Target, a HicA family addiction module toxin (residues written without a prefix): MPKLPVVSGKELIKVFGKIGFLFVRQRGDHVIMKHQDGRIVTIPLKKEIKKGTLKKGILNPLNISVEELIDLLK

Starting antibody Fv (heavy chain H: and light chain L:, each numbered sequentially): VH: QVQLQQSGAEVKKPGSSVKVSCKASGGEISLMVISWVRQAPGQGLEWMGGIFVALGRTNYAQKFQGRVTITADESTSTAYMELSSLRSEDTAVYYCAQEDNDIRALKYWGKGTLVTVSS VL: SYVLTQPPSASGTPGQRVAISCSGSNSKIGSNEIHWYQQLPGAAPKLLIYSNKERPSGVPDRFSGSNSGTSASLAISRLQSEDEADYYCAAFDSSTYHWVFGGGTKVTVL

The predicted pose of the binder on its target:
């Protein structure tokens, strides 16, 4: 089982860009991105996103596996 | 406070290309949206295109599609606009402008770069 | 394509109120956030009003903006000689990710 990687907000913006999310705006220390299918993600601008926030708050709701995340970070 | 420093004035011949630079400071360039806006002598403002630097994603006004290329180099904090197949009608001041990411308005402007196209 | 239309000129004497309209071509202007830019002679444009009516820090309260369903407006109250400039409305079209500028209005202080 692959381990959940340590990622920054900037890296995660690039991940979501690769899967078709577009920049919408920045609200304080969060970036909002939207896919044409209506999905929305809110990404904290941190040097290290807490693992609970990453897995439970971002990946799970969008049905993105740890393996997929690792591949998109390459 | 965001500051945008543009390259100097240029004189070009018809049919050639020009590449104008826009160096940004006062923020992380990767999160910036940089637009290019031109103004011919005595004329209004005309949006050419823009880039969200983090993704390298560009959008171009239809009038300039195929002639304009907007790029960015994160390592030097610099955006570029290249306009090809120049004509006399392309004589203008070329501005770069940075969006405020919260309000989505072109808030910070460079001083402009005069490009003169003459034979 | 979306077009913003402004009168080419407007004028007033010191102390008067001048209003500049901005009309959209093919969409409800009232559903867009209209921004206004002031361009003094020889200078880059400066953000004057954002999101229809909001003033950035340092912009005097004699500049005001409004938006109705068919038109946006910039008003300059207590007109001063330094207000002589070109004024542009602008909008971001989120469906195309394009900016649109109005043609500009030259304000003359008589």
């Amino acid at each position: 089982m692959p381990k959940l990687p340590v990622v920054s907000g900037k890296e995660l913006i690039k991940v979501f860009g690769k899967i078709g999310f577009l920049f919408v705006r920045q609200r304080g220390d969060h970036v909002i991105m939207k896919h044409q299918d209506g999905r929305i993600v809110t990404i904290p601008l941190k040097k290290e996103i807490k693992k609970g926030t990453l897995k439970k708050g971002i990946l799970n709701p969008l049905n993105i596996s740890v393996e997929e995340l690792i591949d998109l970070l390459k | 406070q965001v500051q945008l420093q543009q390259s100097g004035a240029e004189v070009k011949k018809p049919g050639s290309s020009v590449k104008v630079s826009c160096k940004a400071s006062g923020g992380e360039i990767s999160l910036m949206v940089i637009s290019w806006v031109r103004q011919a002598p005595g004329q209004g403002l005309e949006w050419m295109g823009g880039i969200f630097v983090a993704l390298g994603r560009t959008n171009y006004a239809q009038k300039f599609q195929g002639r304009v290329t907007i790029t960015a180099d994160e390592s030097t904090s610099t955006a570029y606009m290249e306009l090809s197949s120049l004509r006399s009608e392309d004589t203008a001041v070329y501005y770069c402008a940075q969006e405020d990411n919260d309000i989505r308005a072109l808030k910070y402007w460079g001083k402009g770069t005069l490009v003169t196209v003459s034979s | 394509s979306y077009v913003l239309t402004q009168p080419p000129s407007a004028s007033g004497t010191p102390g008067q109120r001048v209003a500049i309209s901005c009309s959209g071509s093919n969409s409800k202007i009232g559903s867009n956030e209209i921004h206004w830019y002031q361009q003094l002679p020889g200078a880059a444009p400066k953000l004057l009003i954002y999101s229809n009516k909001e003033r950035p820090s340092g912009v005097p309260d004699r500049f005001s903006g409004s938006n109705s369903g068919t038109s946006a407006s910039l008003a300059i109250s207590r007109l001063q000689s330094e207000d002589e400039a070109d004024y542009y409305c602008a909008a971001f079209d989120s469906s195309t990710y394009h900016w649109v500028f109005g043609g500009g209005t030259k304000v003359t202080v008589l």

All structures and outcomes here come from computational predictions of the binding interface, not from measurements.

## Variant 1: H:A54L and H:R104H

Swapping H:A54L in CDR-H2 together with H:R104H in CDR-H3 gave a large predicted loss. Alanine had only grazed I13 and K14 on the target's helix, whereas leucine packed against both and K10. Histidine still lay against R25 but lost the arginine's hydrogen bond to the V24 backbone. Nearby, H:N101 lost its hydrogen bonds to Q26, and H:D102 its salt bridge with R27. The damage seemed centred on CDR-H3, although the paired swaps could not be separated.

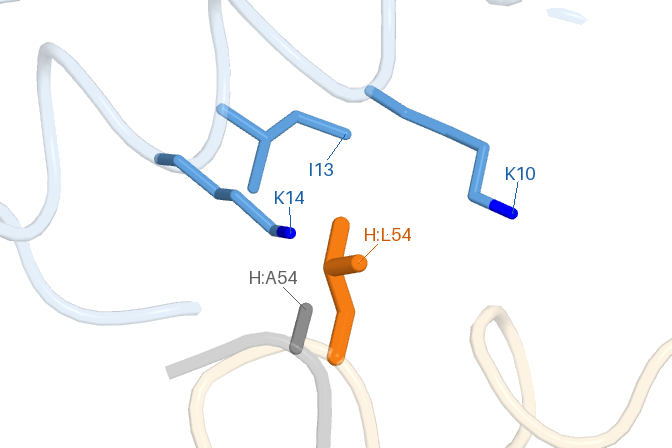
H:A54L is shown beside K10, I13 and K14, with the old side chain in gray, the new one in orange and target residues in blue. These views use one predicted model apiece and draw its polar contacts as dashes; the text goes by what most predictions agree on, which may be fewer bonds.

## Variant 2: H:L55I and H:D102E

With H:L55I in CDR-H2 and H:D102E in CDR-H3, the design came out ahead in the prediction. Isoleucine kept leucine's packing on I13 and G17 but let go of K14. The longer glutamate retained a backbone hydrogen bond to R25 and traded its bonds with R27 for packing on Q26 and a hydrogen bond to the G28 backbone. H:R104 also gained packing and a hydrogen bond at F23, and L:E33 formed a salt bridge with R25. This wider network may explain the gain, and both swaps entered the parent sequence.

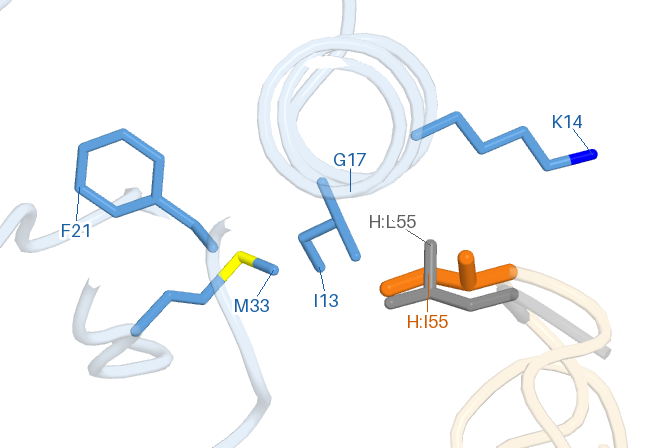
H:L55I is shown with I13, K14, G17, F21 and M33.

## Variant 3: H:A54L

On its own, H:A54L was expected to enhance affinity. Leucine again turned a faint contact into packing on K10, I13 and K14, probably because it could reach both the isoleucine and the nonpolar stems of the lysines. H:R104 lost its packing on F23. The result pointed to H:R104H as the likelier problem in variant 1, though the background had changed. H:L54 was carried forward.

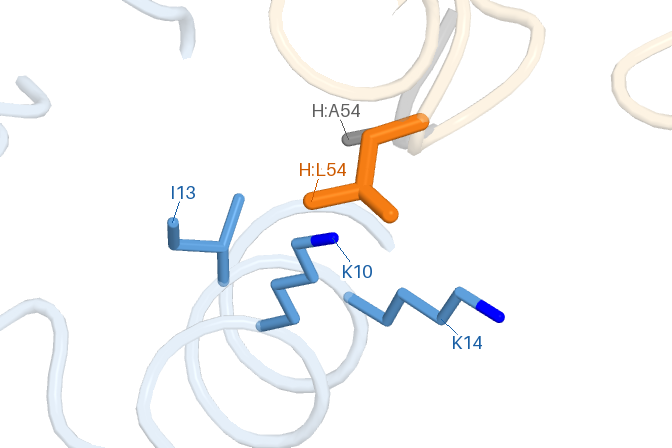
H:A54L is shown against K10, I13 and K14.

## Variant 4: H:F52I and H:L54Q

The CDR-H2 pair H:F52I and H:L54Q fell far behind the parent sequence in the prediction. Phenylalanine had packed on I13 and F23, but isoleucine only brushed L22. Glutamine still packed on I13 and hydrogen-bonded to the backbones of I13 and F23, now with the antibody in a different pose. Removing a ring that spanned helix and strand may have unseated the loop, though either swap could have contributed.

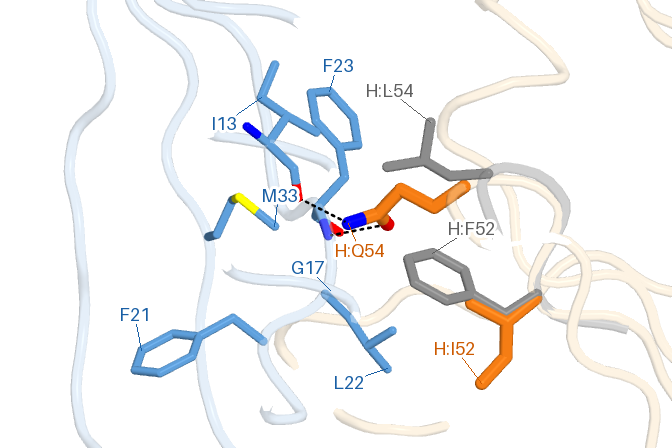
H:L54Q and H:F52I are shown near I13, L22 and F23, with the parent overlaid on the variant's pose.

## Variant 5: H:N101H

H:N101H, in CDR-H3, was expected to reduce affinity sharply. Histidine preserved the packing on F23 and the backbone-to-backbone hydrogen bond with Q26, and it also packed against Q26. However, asparagine's additional hydrogen bond to Q26 disappeared, and H:L31 came away from L45. A compact amide apparently offered a bonding geometry that the bulkier ring could not reproduce.

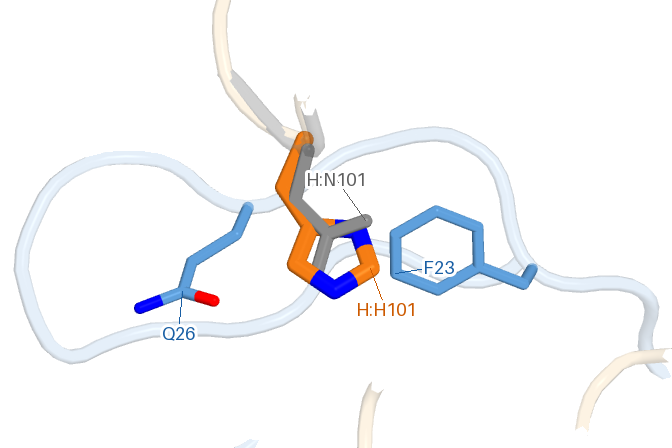
H:N101H is shown beside F23 and Q26.

## Variant 6: H:I55S and H:E102L

Combining H:I55S with H:E102L produced a large predicted loss. Where isoleucine had packed on I13 and G17, serine made only light contact with them and M33. Leucine rested on Q26 without glutamate's hydrogen bonds to R25 and G28. Hydrogen bonds also vanished from H:S30 to K10, H:N101 to Q26 and L:Y97 to F23. A nonpolar residue at H:102 plausibly disturbed this polar network, but neither swap was isolated.

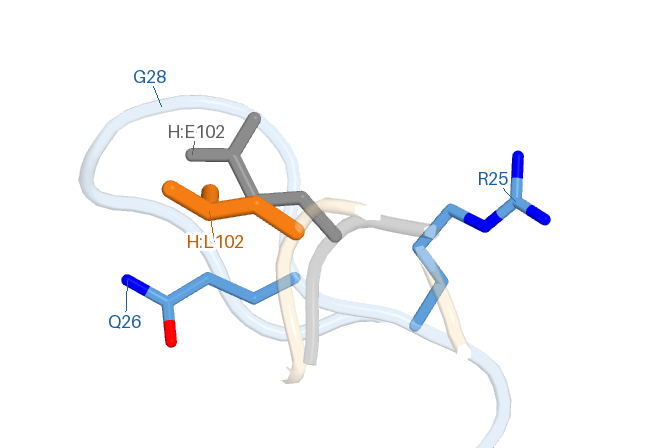
H:E102L is shown with R25, Q26 and G28.

## Variant 7: H:S30F and L:E33K

The variant carrying H:S30F in CDR-H1 and L:E33K in CDR-L1 came out far behind in the prediction. Phenylalanine replaced serine's hydrogen bond to K10 with packing, while the charge reversal at L:33 removed the salt bridge with R25. The pose shifted. H:L31 moved from L45 to F23 and H:F52 gained G17 and L22, but H:E28 lost its salt bridge with K10 and H:V33 left F23. Bulk beside K10, a positive charge near R25, or both may have displaced the antibody.

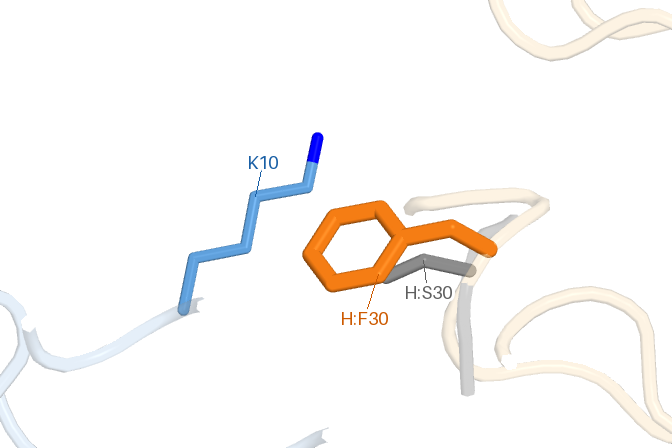
H:S30F is shown next to K10, with the parent overlaid on the variant's pose.

## Variant 8: H:L31V and H:R104N

Pairing H:L31V in CDR-H1 with H:R104N in CDR-H3 led to a large predicted loss. In the parent sequence, leucine packed on K10 and L45, and arginine packed on V24 and hydrogen-bonded to the backbones of F23 and V24. Both replacements were shorter and may have lacked the necessary reach. The variant could not be placed reliably on the target, so no new contacts were available to explain the result.

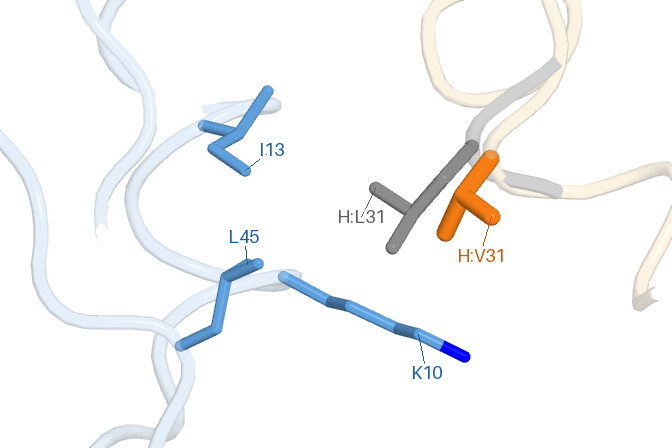
H:L31V is shown near K10, I13 and L45, with the variant overlaid on the parent's pose.

## Variant 9: H:F52L and H:L54M

Together, H:F52L and H:L54M were expected to reduce affinity substantially. Methionine kept all of the packing that H:L54 had made on K10, I13 and K14. Leucine at H:52, in contrast, lost I13 and scarcely reached F23, and H:L31 lost L45. As in variant 4, an aliphatic side chain did not reproduce the ring's contacts, making H:52 the likelier source of the loss.

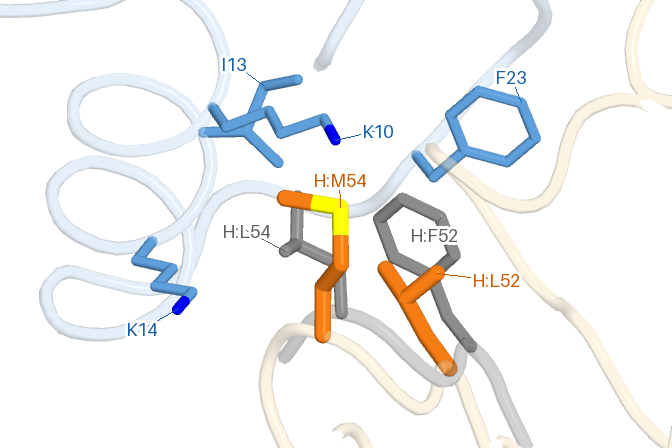
H:L54M and H:F52L are shown with K10, I13, K14 and F23.

## Variant 10: H:E102L and L:Y97D

A large predicted loss followed from H:E102L combined with L:Y97D in CDR-L3. The antibody adopted another pose, in which leucine packed on V24 and glutamate's hydrogen bonds to R25 and G28 were gone. Tyrosine had packed on L22 and hydrogen-bonded to the F23 backbone, whereas the short, charged aspartate found no stable partner. Two attachments along the same stretch of the target were removed at once, leaving their separate costs unknown.

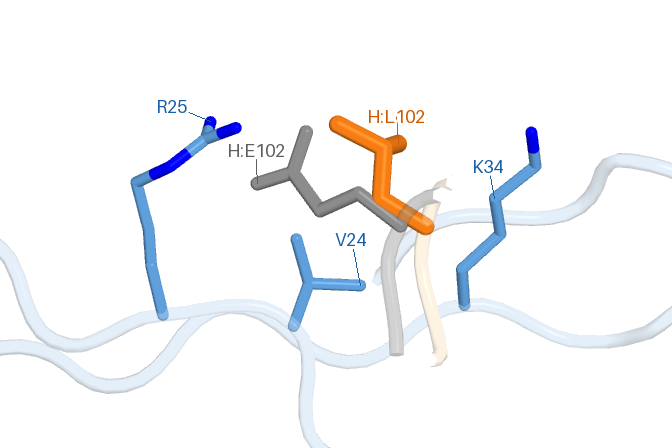
H:E102L is shown near V24, R25 and K34, with the parent overlaid on the variant's pose.

## Variant 11: H:R104Y

The single swap H:R104Y left the design far behind in the prediction. No dependable pose emerged, so tyrosine's contacts could not be assessed. Arginine's long, flexible side chain ends in several hydrogen-bond donors, which suit exposed backbone carbonyls such as those of F23 and V24. Losing that combination could account for this result and for those involving histidine and asparagine at H:104.

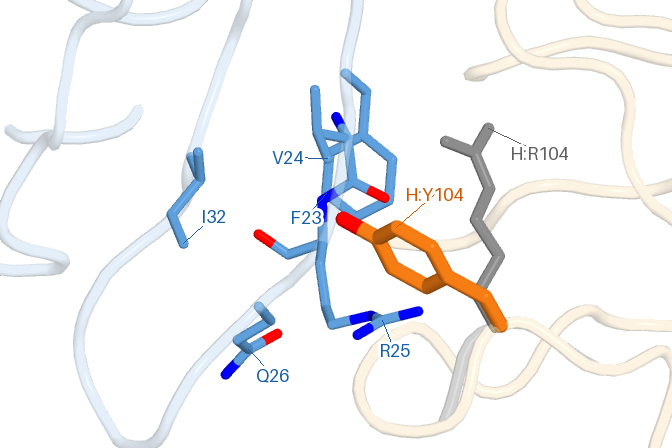
H:R104Y is shown near F23, V24, R25 and Q26, with the variant overlaid on the parent's pose.

## Variant 12: H:L31V

Tested alone, H:L31V was expected to reduce affinity. Valine packed on F23 instead of K10 and L45, and H:R104 gained packing on F23 too. Meanwhile, K10 lost both its salt bridge with H:E28 and its hydrogen bond with H:S30. Leucine's extra length may have held CDR-H1 in position beside that lysine. The loss was milder than in variant 8, suggesting that H:R104N had added to the damage there.

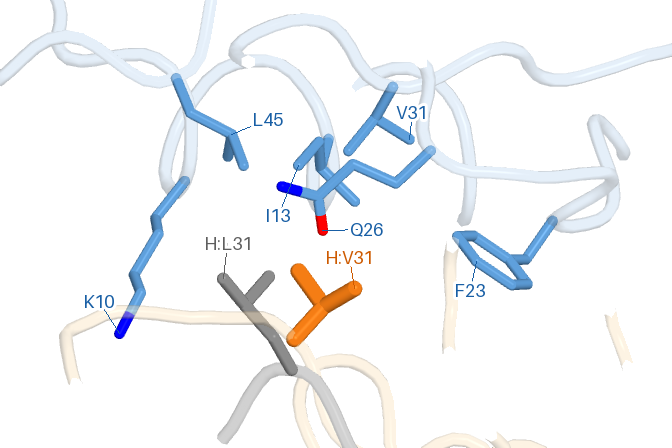
H:L31V is shown among K10, I13, F23 and L45.

## Variant 13: L:Y97W

L:Y97W gave a predicted loss. Tryptophan made only marginal contact with F23, giving up tyrosine's packing on L22 and its hydrogen bond to the F23 backbone. Aromatic character alone was apparently insufficient, perhaps because the site needed tyrosine's particular ring size and hydroxyl position.

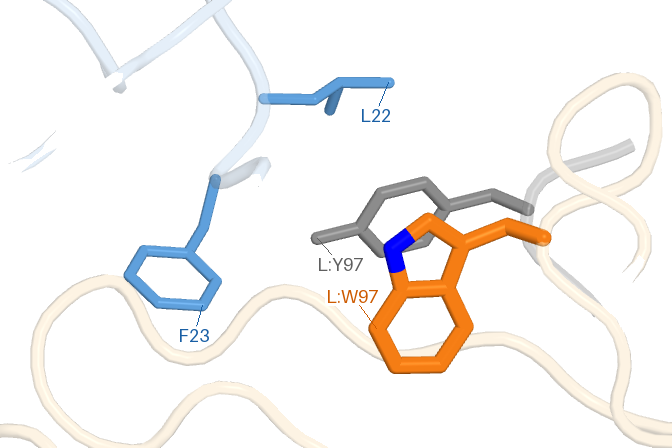
L:Y97W is shown beside L22 and F23.

## Variant 14: L:E33Y

With L:E33Y, predicted affinity was essentially unchanged, and the parent sequence was retained. The salt bridge with R25 disappeared, and tyrosine made no lasting contact in its place. That ion pair therefore seemed to contribute little, as is common when water competes for charged groups. Its removal alone was unlikely to explain variant 7.

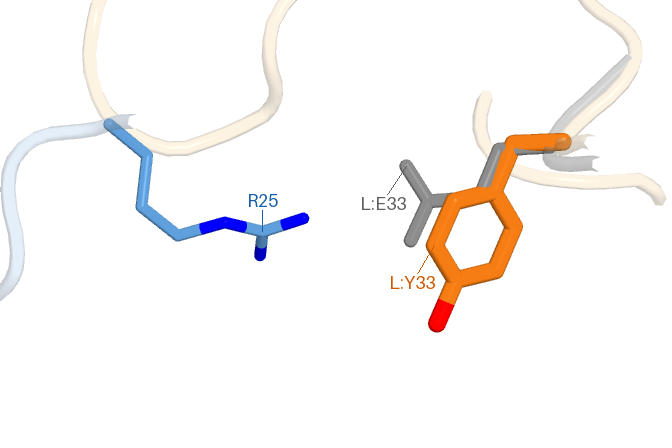
L:E33Y is shown near R25.

## Variant 15: H:L54A and H:I55S

The neighbouring swaps H:L54A and H:I55S came out ahead in the prediction, and both were kept. Alanine packed only on I13, and serine lightly touched I13, K14, G17 and M33. H:F52 now reached V31 and M33 as well, while H:S30 exchanged its hydrogen bond to K10 for packing. A slimmer loop tip may have let the phenylalanine settle further into the hydrophobic patch. Since leucine at H:54 had helped beside H:I55, the preferred size probably depended on its neighbour. The result also made H:E102L the stronger suspect in variant 6.

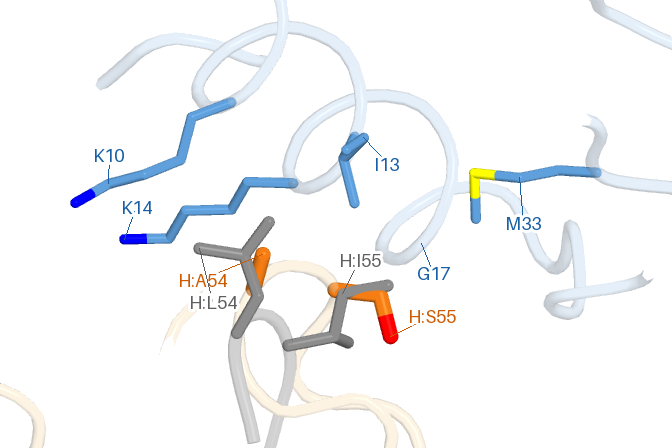
H:I55S and H:L54A are shown with K10, I13, K14, G17 and M33.

## What the target asks of a binder

Variant 15 was the best design overall. It differed from the start only by H:L55S and H:D102E, had a confidently modelled interface and came out far ahead of the starting antibody in the prediction.

Final sequence: VH: QVQLQQSGAEVKKPGSSVKVSCKASGGEISLMVISWVRQAPGQGLEWMGGIFVASGRTNYAQKFQGRVTITADESTSTAYMELSSLRSEDTAVYYCAQEDNEIRALKYWGKGTLVTVSS VL: SYVLTQPPSASGTPGQRVAISCSGSNSKIGSNEIHWYQQLPGAAPKLLIYSNKERPSGVPDRFSGSNSGTSASLAISRLQSEDEADYYCAAFDSSTYHWVFGGGTKVTVL

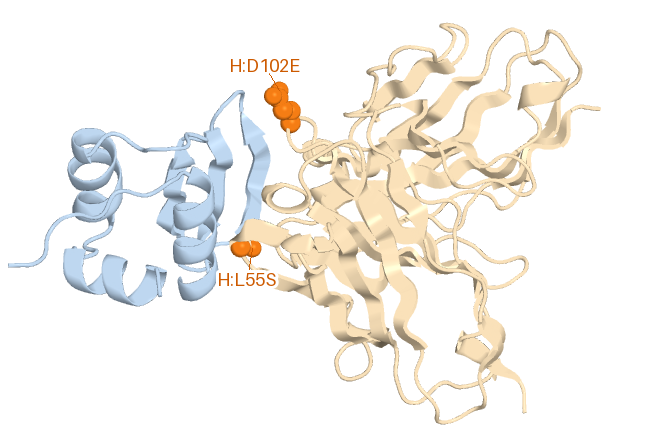
The whole final complex is shown with the target in pale blue, the antibody in pale orange and the side chains that differ from the start as orange spheres.

The predictions favored an aromatic ring at H:52, covering I13, F23, V31 and M33, with small residues together at H:54 and H:55. They also favored leucine at H:31 to reach L45, alongside the acidic H:E28 and framework H:E74, which paired with K10 but were never varied.

Along the target's strand from L22 to Q26, the predictions favored well-placed hydrogen bonds: a compact amide at H:101 for Q26, arginine at H:104 for the F23 and V24 backbone, and tyrosine at L:97 for L22 and F23. Glutamate at H:102 also appeared suitable, though it was only tested in pairs, while the salt bridge from L:33 was dispensable.

The clearest swaps to avoid were rings at H:101 or H:104, valine at H:31 and tryptophan at L:97. Paired swaps also argued against aliphatic residues at H:52 and leucine at H:102. Overall, the predictions favored filling the hydrophobic patch without crowding it while preserving the hydrogen bonds to the strand.